Designing a minibinder against peptidoglycan-associated lipoprotein

Target, peptidoglycan-associated lipoprotein: MTPKILTASVVLASLALAGCAGKPKELPPQPEAATTTRTPPPPPTPAPAGPVPGSQADFLASVISDTIHFELDKYNVDTESQGILQSQAQWLAKYPGKKITIEGHCDERGTREYNLALGERRANAAKTYLVGLGVDASRINTVSYGKERPIALGSDEASWAKNRRAVTITVE

Starting binder: RRREEERREELKRERQEDKILEKYEKQARRLDKKFERKFERVRRRGGKNTRKEIERLYIIYDQKQQEVFEKFERELREQRRRR

All structures and binding effects described here come from computation, and none has been measured at the bench.

Design 1. The binder takes lysine in place of Arg29, a helix 1 residue with no steady target contact. The mutation is predicted to be tolerated, and the starting binder remains the running best. Lys29 only grazes the target's Glu120, so exchanging one positive side chain for another appears to matter little.

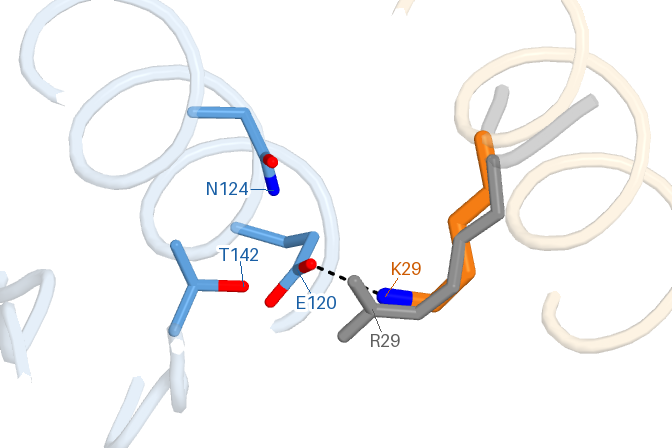
Lysine in place of Arg29 near the target's Glu120 and Asn124, with the old side chain gray, the new one orange and target residues blue. The close-ups each come from a single predicted structure, whose polar contacts are dashed; the text follows the consensus of the predictions, so the two can differ.

Design 2. Phenylalanine goes in place of Gln65, which reaches from helix 2 to hydrogen-bond and pack with the target's Arg121. This is predicted to destabilize the complex severely and is dropped. No reliable binding arrangement emerges. A phenyl ring cannot supply the amide's hydrogen bond and may be too bulky here.

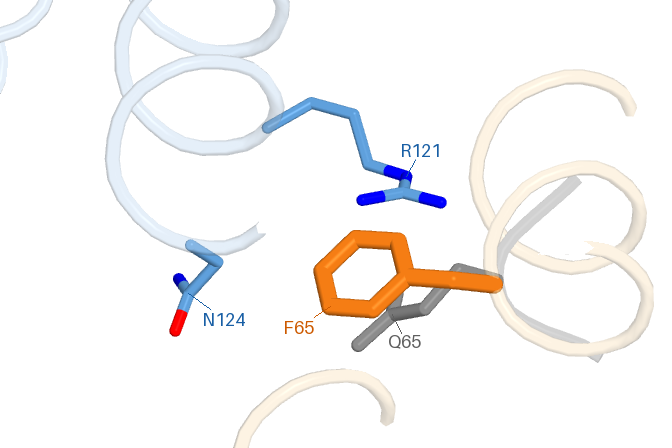
Phenylalanine in place of Gln65, with the target's Arg121 and Asn124.

Design 3. Helix 2 receives phenylalanine in place of Tyr58 and leucine in place of Tyr61. Tyr58 rests against the target's Thr128 and Tyr129, while Tyr61 packs and hydrogen-bonds with Thr128. The pair is computed to be highly unfavorable, and both tyrosines stay. The binder's placement becomes uncertain. Losing the hydroxyl groups or the ring at position 61 could be responsible, but the effects cannot be separated.

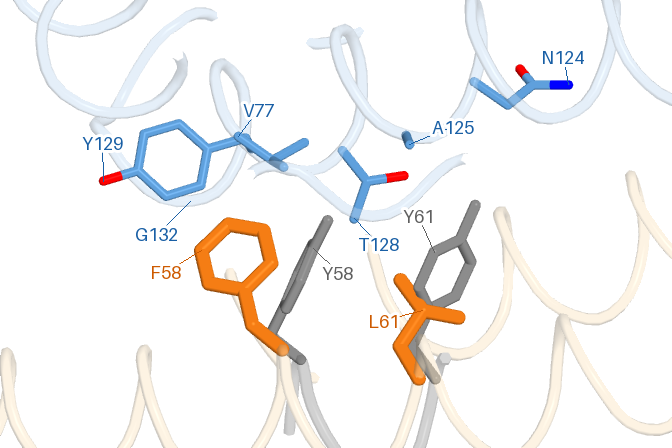
Phenylalanine in place of Tyr58 and leucine in place of Tyr61, with target residues including Thr128 and Tyr129.

Design 4. Helix 1 takes arginine in place of Glu25, which has no lasting contact with the target. The mutation is predicted to boost binding greatly, and this design becomes the running best. Arg25 lies against the target's Glu120 and forms a salt bridge with it. Turning an acid into a complementary positive charge probably outweighs the losses elsewhere: the binder's Tyr24 and Phe69 leave the target's Arg121, and its Arg80 loses a salt bridge to Glu113.

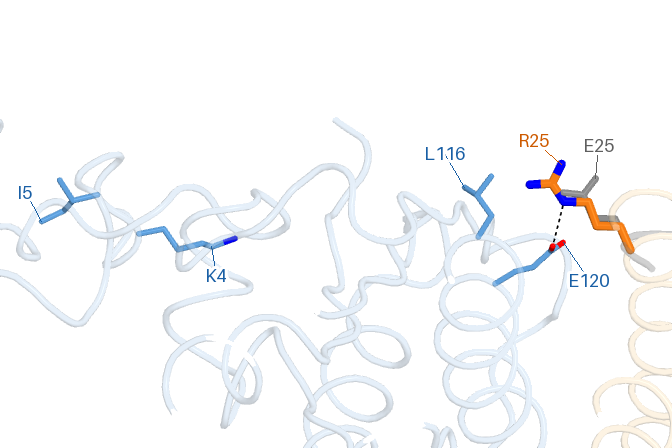
Arginine in place of Glu25, with target residues including Leu116 and Glu120.

Design 5. Glycine goes in place of Arg25, the binder's new partner for the target's Glu120. This is predicted to be severely damaging, so arginine is retained. The model finds no convincing way to seat the binder. Glycine removes the salt bridge and packing, and its flexibility may also weaken the helix.

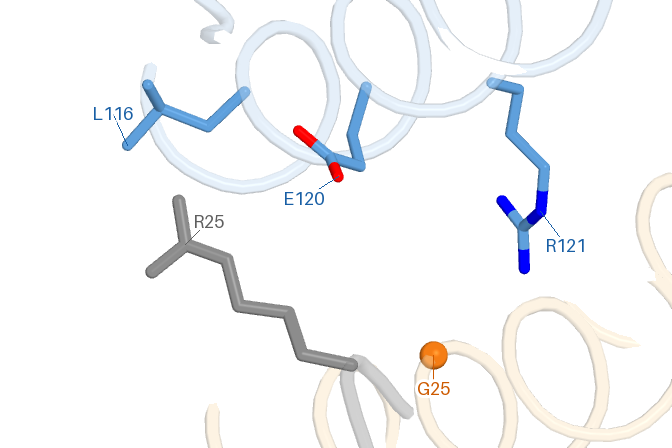
Glycine in place of Arg25, with the target's Leu116, Glu120 and Arg121.

Design 6. The binder again takes lysine in place of Arg29, which in the running best now forms a salt bridge with the target's Glu120. Predicted binding is essentially unchanged, and the mutation is not adopted. Lys29 makes no steady contact, suggesting that this bridge is dispensable while Arg25 is present.

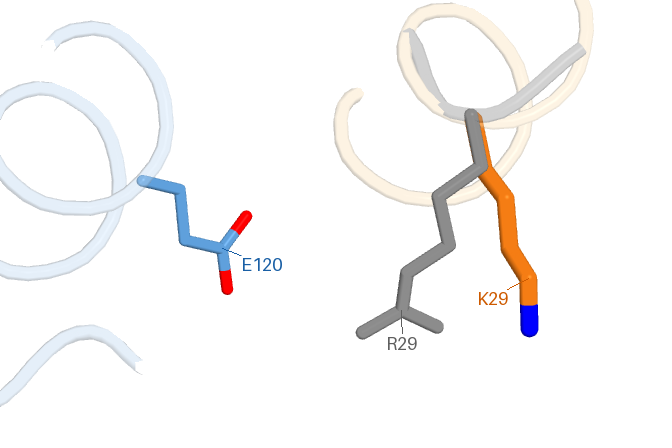
Lysine in place of Arg29, with the target's Glu120.

Design 7. Asparagine goes in place of Asp32, a helix 1 residue that bridges to the target's Arg121 and packs against Asn124. The mutation is predicted to stabilize the complex and joins the running best. Asn32 keeps the packing and adds a hydrogen bond to Asn124, perhaps because an amide can donate as well as accept. The target's Arg121 now pairs with the binder's Asp62 and regains Phe69, although hydrogen bonds from binder Tyr61 to Arg121 and from binder Gln66 to the Tyr75 backbone disappear.

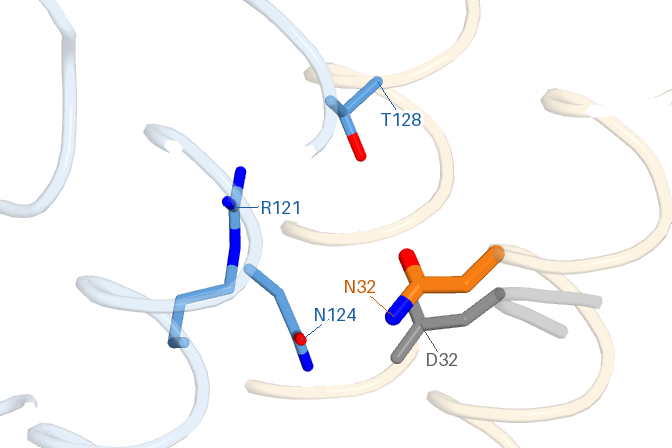
Asparagine in place of Asp32, with the target's Arg121, Asn124 and Thr128.

Design 8. Helix 2 receives methionine in place of Glu55, which has no steady partner on the target. The change is predicted to diminish binding sharply and is discarded. Met55 finds no partner either, and the binder's Asn32 stops packing against the target's Asn124. These contacts do not explain so large an effect.

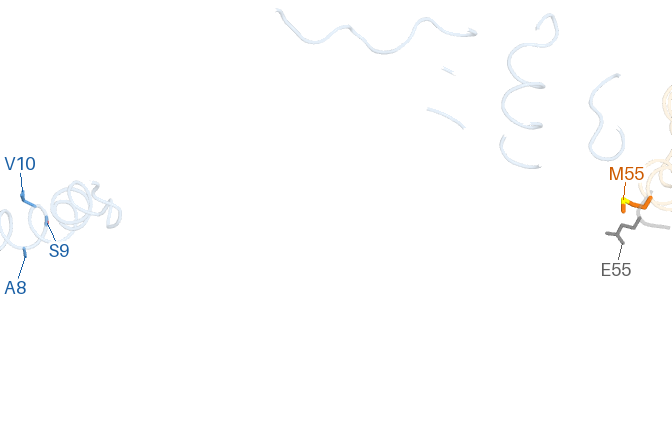
Methionine in place of Glu55, with the target's Ala8, Ser9 and Val10.

Design 9. Valine goes in place of Tyr24, which extends from helix 1 onto the target's Ala117. The result is computed to be strongly unfavorable, and tyrosine stays. No dependable model of the complex results. Valine may be too short to cover the small alanine, and its branching near the backbone suits helices poorly.

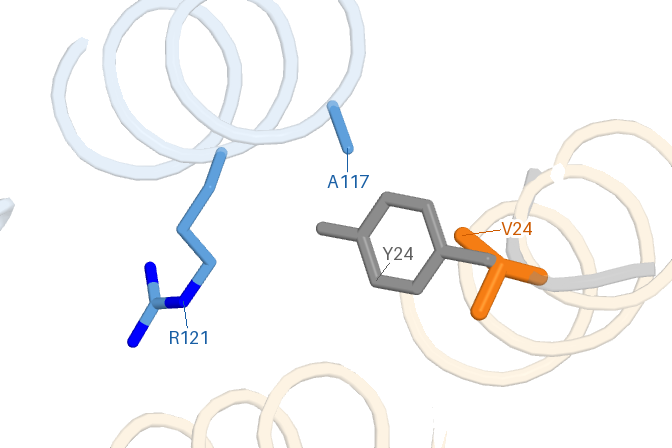
Valine in place of Tyr24, with the variant laid onto the earlier design's pose beside the target's Ala117 and Arg121.

Design 10. The binder takes histidine in place of Leu76, a helix 2 residue touching the target's Tyr114. This is predicted to be tolerated, leaving the running best unchanged. His76 instead packs and hydrogen-bonds with the target's Thr111, while the binder's Glu73 gains a hydrogen bond to Tyr114. The new polar contacts seem roughly to balance the lost hydrophobic one.

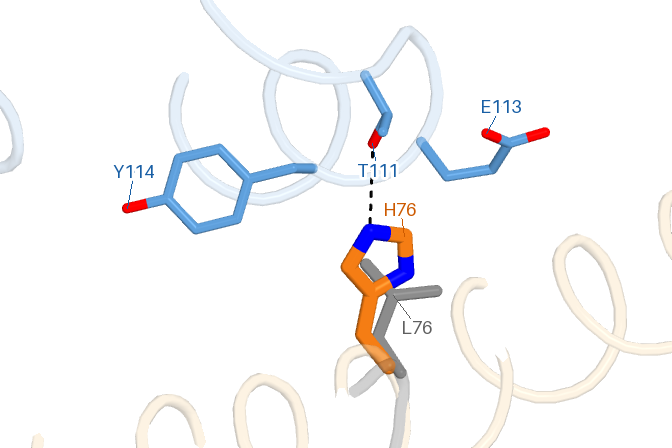
Histidine in place of Leu76, with the target's Thr111, Glu113 and Tyr114.

Design 11. Serine goes in place of Glu17 on helix 1, and alanine in place of Arg56 on helix 2. Glu17 presses against the target's like-charged Glu113, whereas Arg56 has no steady contact. Together the mutations are computed to be about neutral, and the pair is set aside. Ser17 still touches Glu113, as the binder's Leu76 now does, and Ala56 stays clear of the target. Relieving the repulsion apparently brings little benefit in this combination.

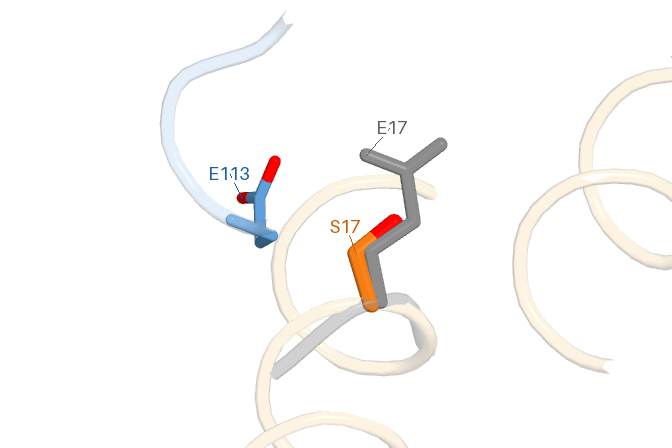
Serine in place of Glu17, with the target's Glu113.

Design 12. The binder combines lysine in place of Arg29, which bridges to the target's Glu120, with methionine in place of Glu55, which lacks a steady contact. The combination is predicted to destabilize the complex and is dropped. Neither new residue engages the target steadily. The binder's Glu36 gains contact with Val131, and its Phe69 loses Arg121. The earlier single mutations suggest Met55 as the likelier cause, though the mechanism is unclear.

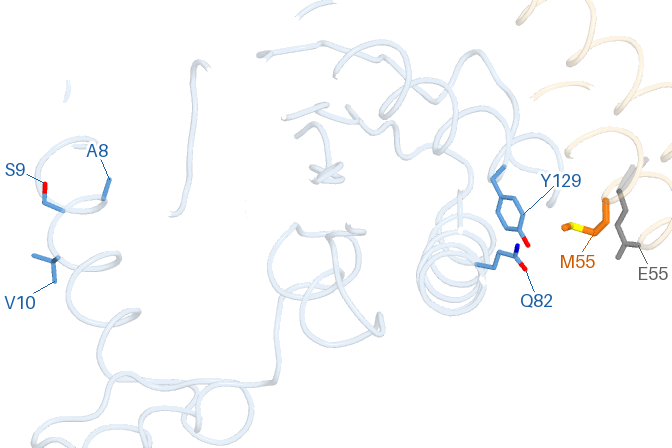
Methionine in place of Glu55, with target residues including Gln82 and Tyr129.

Design 13. Helix 1 takes lysine in place of Asp18, which forms a salt bridge with the target's Arg112 but also lies near its negative Glu113. Predicted binding hardly moves, and aspartate stays. Lys18 merely brushes Glu113. With both charges present on this patch of the target, a reversal probably gives up about as much as it gains.

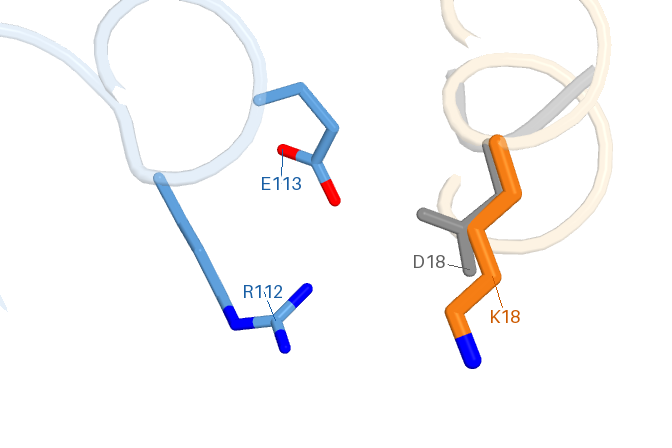
Lysine in place of Asp18, with the target's Arg112 and Glu113.

Design 14. The binder receives tryptophan in place of both Asp18 and Asp62. Asp18 pairs with the target's Arg112 near Glu113, and Asp62, on helix 2, holds Arg121 through a salt bridge and a backbone hydrogen bond. The pair is predicted to be very damaging and is not kept. Trp18 scarcely reaches Arg112 and Glu113, while Trp62 settles against the target's Tyr75 and Asn76, and the binder's Gln66 hydrogen-bonds to Tyr75. Since position 18 tolerates lysine, losing the Asp62 bridge is a plausible cause, but neither tryptophan is tested alone.

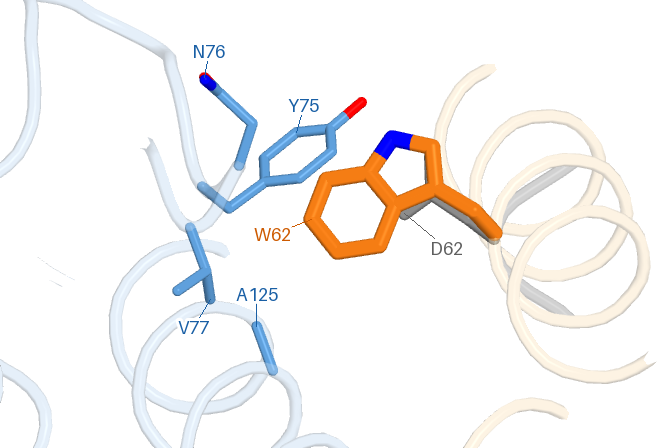
Tryptophan in place of Asp62, with the old binder laid onto the new pose beside the target's Tyr75, Asn76, Val77 and Ala125.

Design 15. Leucine goes in place of the binder's Tyr58, which packs against the target's Thr128 and Tyr129 and hydrogen-bonds to the Ala125 backbone. The mutation is predicted to diminish binding, so tyrosine remains. Leu58 preserves the packing but cannot make the hydrogen bond, and the binder's Arg29 loses its bridge to Glu120. Hydrophobic contact alone seems insufficient here.

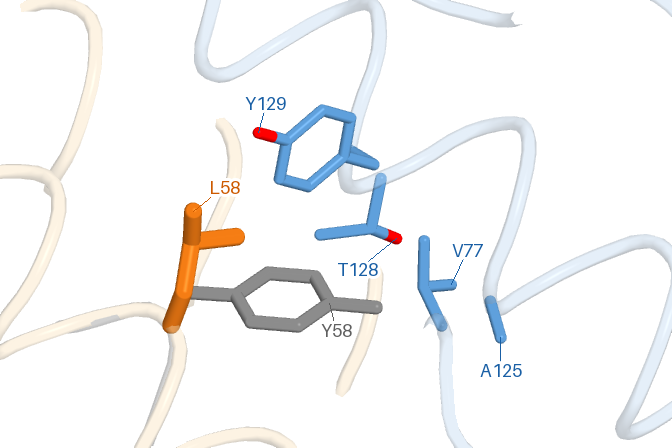
Leucine in place of Tyr58, with the target's Val77, Ala125, Thr128 and Tyr129.

Design 16. Helix 1 takes serine in place of Glu17 and phenylalanine in place of Glu36. Glu17 sits against the target's Glu113, and Glu36 bridges to Lys127 and touches Ala137. The pair is predicted to be advantageous, and both mutations enter the running best. Ser17 keeps its contact, while Phe36 spreads over the target's Lys127, Thr128, Val131 and Ala137. The binder shifts: its Phe35 reaches Thr128, and its Tyr58 hydrogen-bonds to the backbone of Thr128 and Gly132. Meanwhile, binder residues Arg25, Asn32 and Phe39 stop packing against Glu120, Asn124 and Thr128, respectively. Covering a largely nonpolar patch with a ring may explain the gain, although Phe36 is never tested without Ser17.

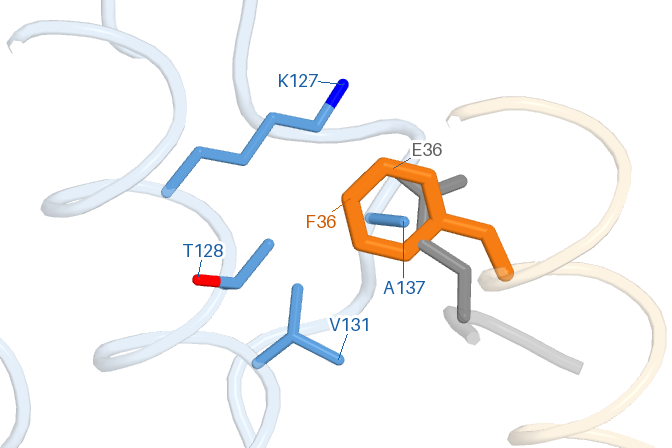
Phenylalanine in place of Glu36, with the target's Lys127, Thr128, Val131 and Ala137.

Design 17. Methionine goes in place of the binder's Phe35, which touches the target's Thr128, and isoleucine in place of Leu76, which touches Glu113 and Tyr114. The pair is computed to be unfavorable and is dropped. Met35 keeps Thr128, but Ile76 retains only Glu113. The binder's Tyr58 loses its backbone hydrogen bonds and its Leu21 leaves Glu113, while its Arg43 bonds to the backbone of Val131 and Gly132 and its Arg25 packs against Glu120 again. The altered shapes may disturb the fit, but neither mutation can be singled out.

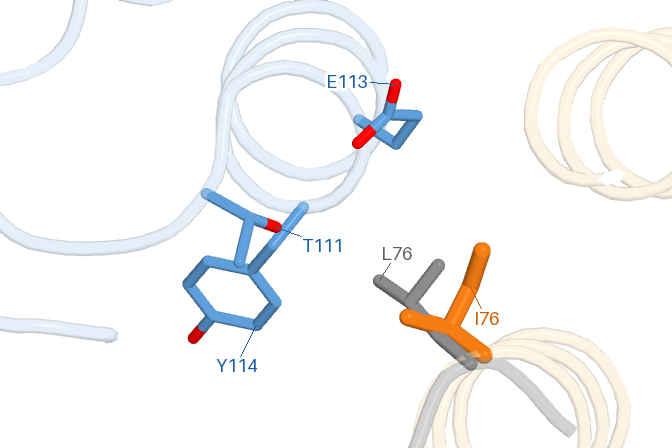
Isoleucine in place of Leu76, with the target's Thr111, Glu113 and Tyr114.

The best overall is design 16, which carries Ser17, Arg25, Asn32 and Phe36. It has a confidently modelled interface and is predicted to bind far better than the starting binder.

Final binder: RRREEERREELKRERQSDKILEKYRKQARRLNKKFFRKFERVRRRGGKNTRKEIERLYIIYDQKQQEVFEKFERELREQRRRR

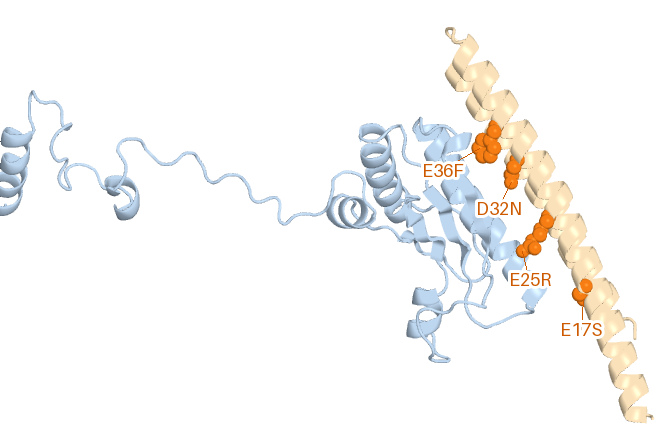
The final complex, with the target pale blue, the binder pale orange and side chains that differ from the start as orange spheres.

For this target, the predictions favor arginine at binder position 25, opposite the target's Glu120, and a large ring such as Tyr24 over Ala117. The binder's Leu21, Phe69 and Phe72 also pack around Ala117, though none is varied. Around the target's Thr128 and Val131, the favored arrangement combines binder Phe35, Phe36 and Phe39 with Tyr58 and Tyr61, with Tyr58 supplying both packing and hydrogen bonds. Near the target's Arg121 and Asn124, polar binder residues are preferred: Asn32, Asp62 and Gln65, although their contacts do not persist in the final model.

Binder positions 18, 29 and 76 allow some latitude, accepting lysine, lysine and histidine, respectively. The predictions argue against glycine or glutamate at 25, valine at 24, leucine at 58, phenylalanine at 65 and tryptophans at 18 and 62 together. They also disfavor methionine at 55, even though that position makes no steady contact with the target.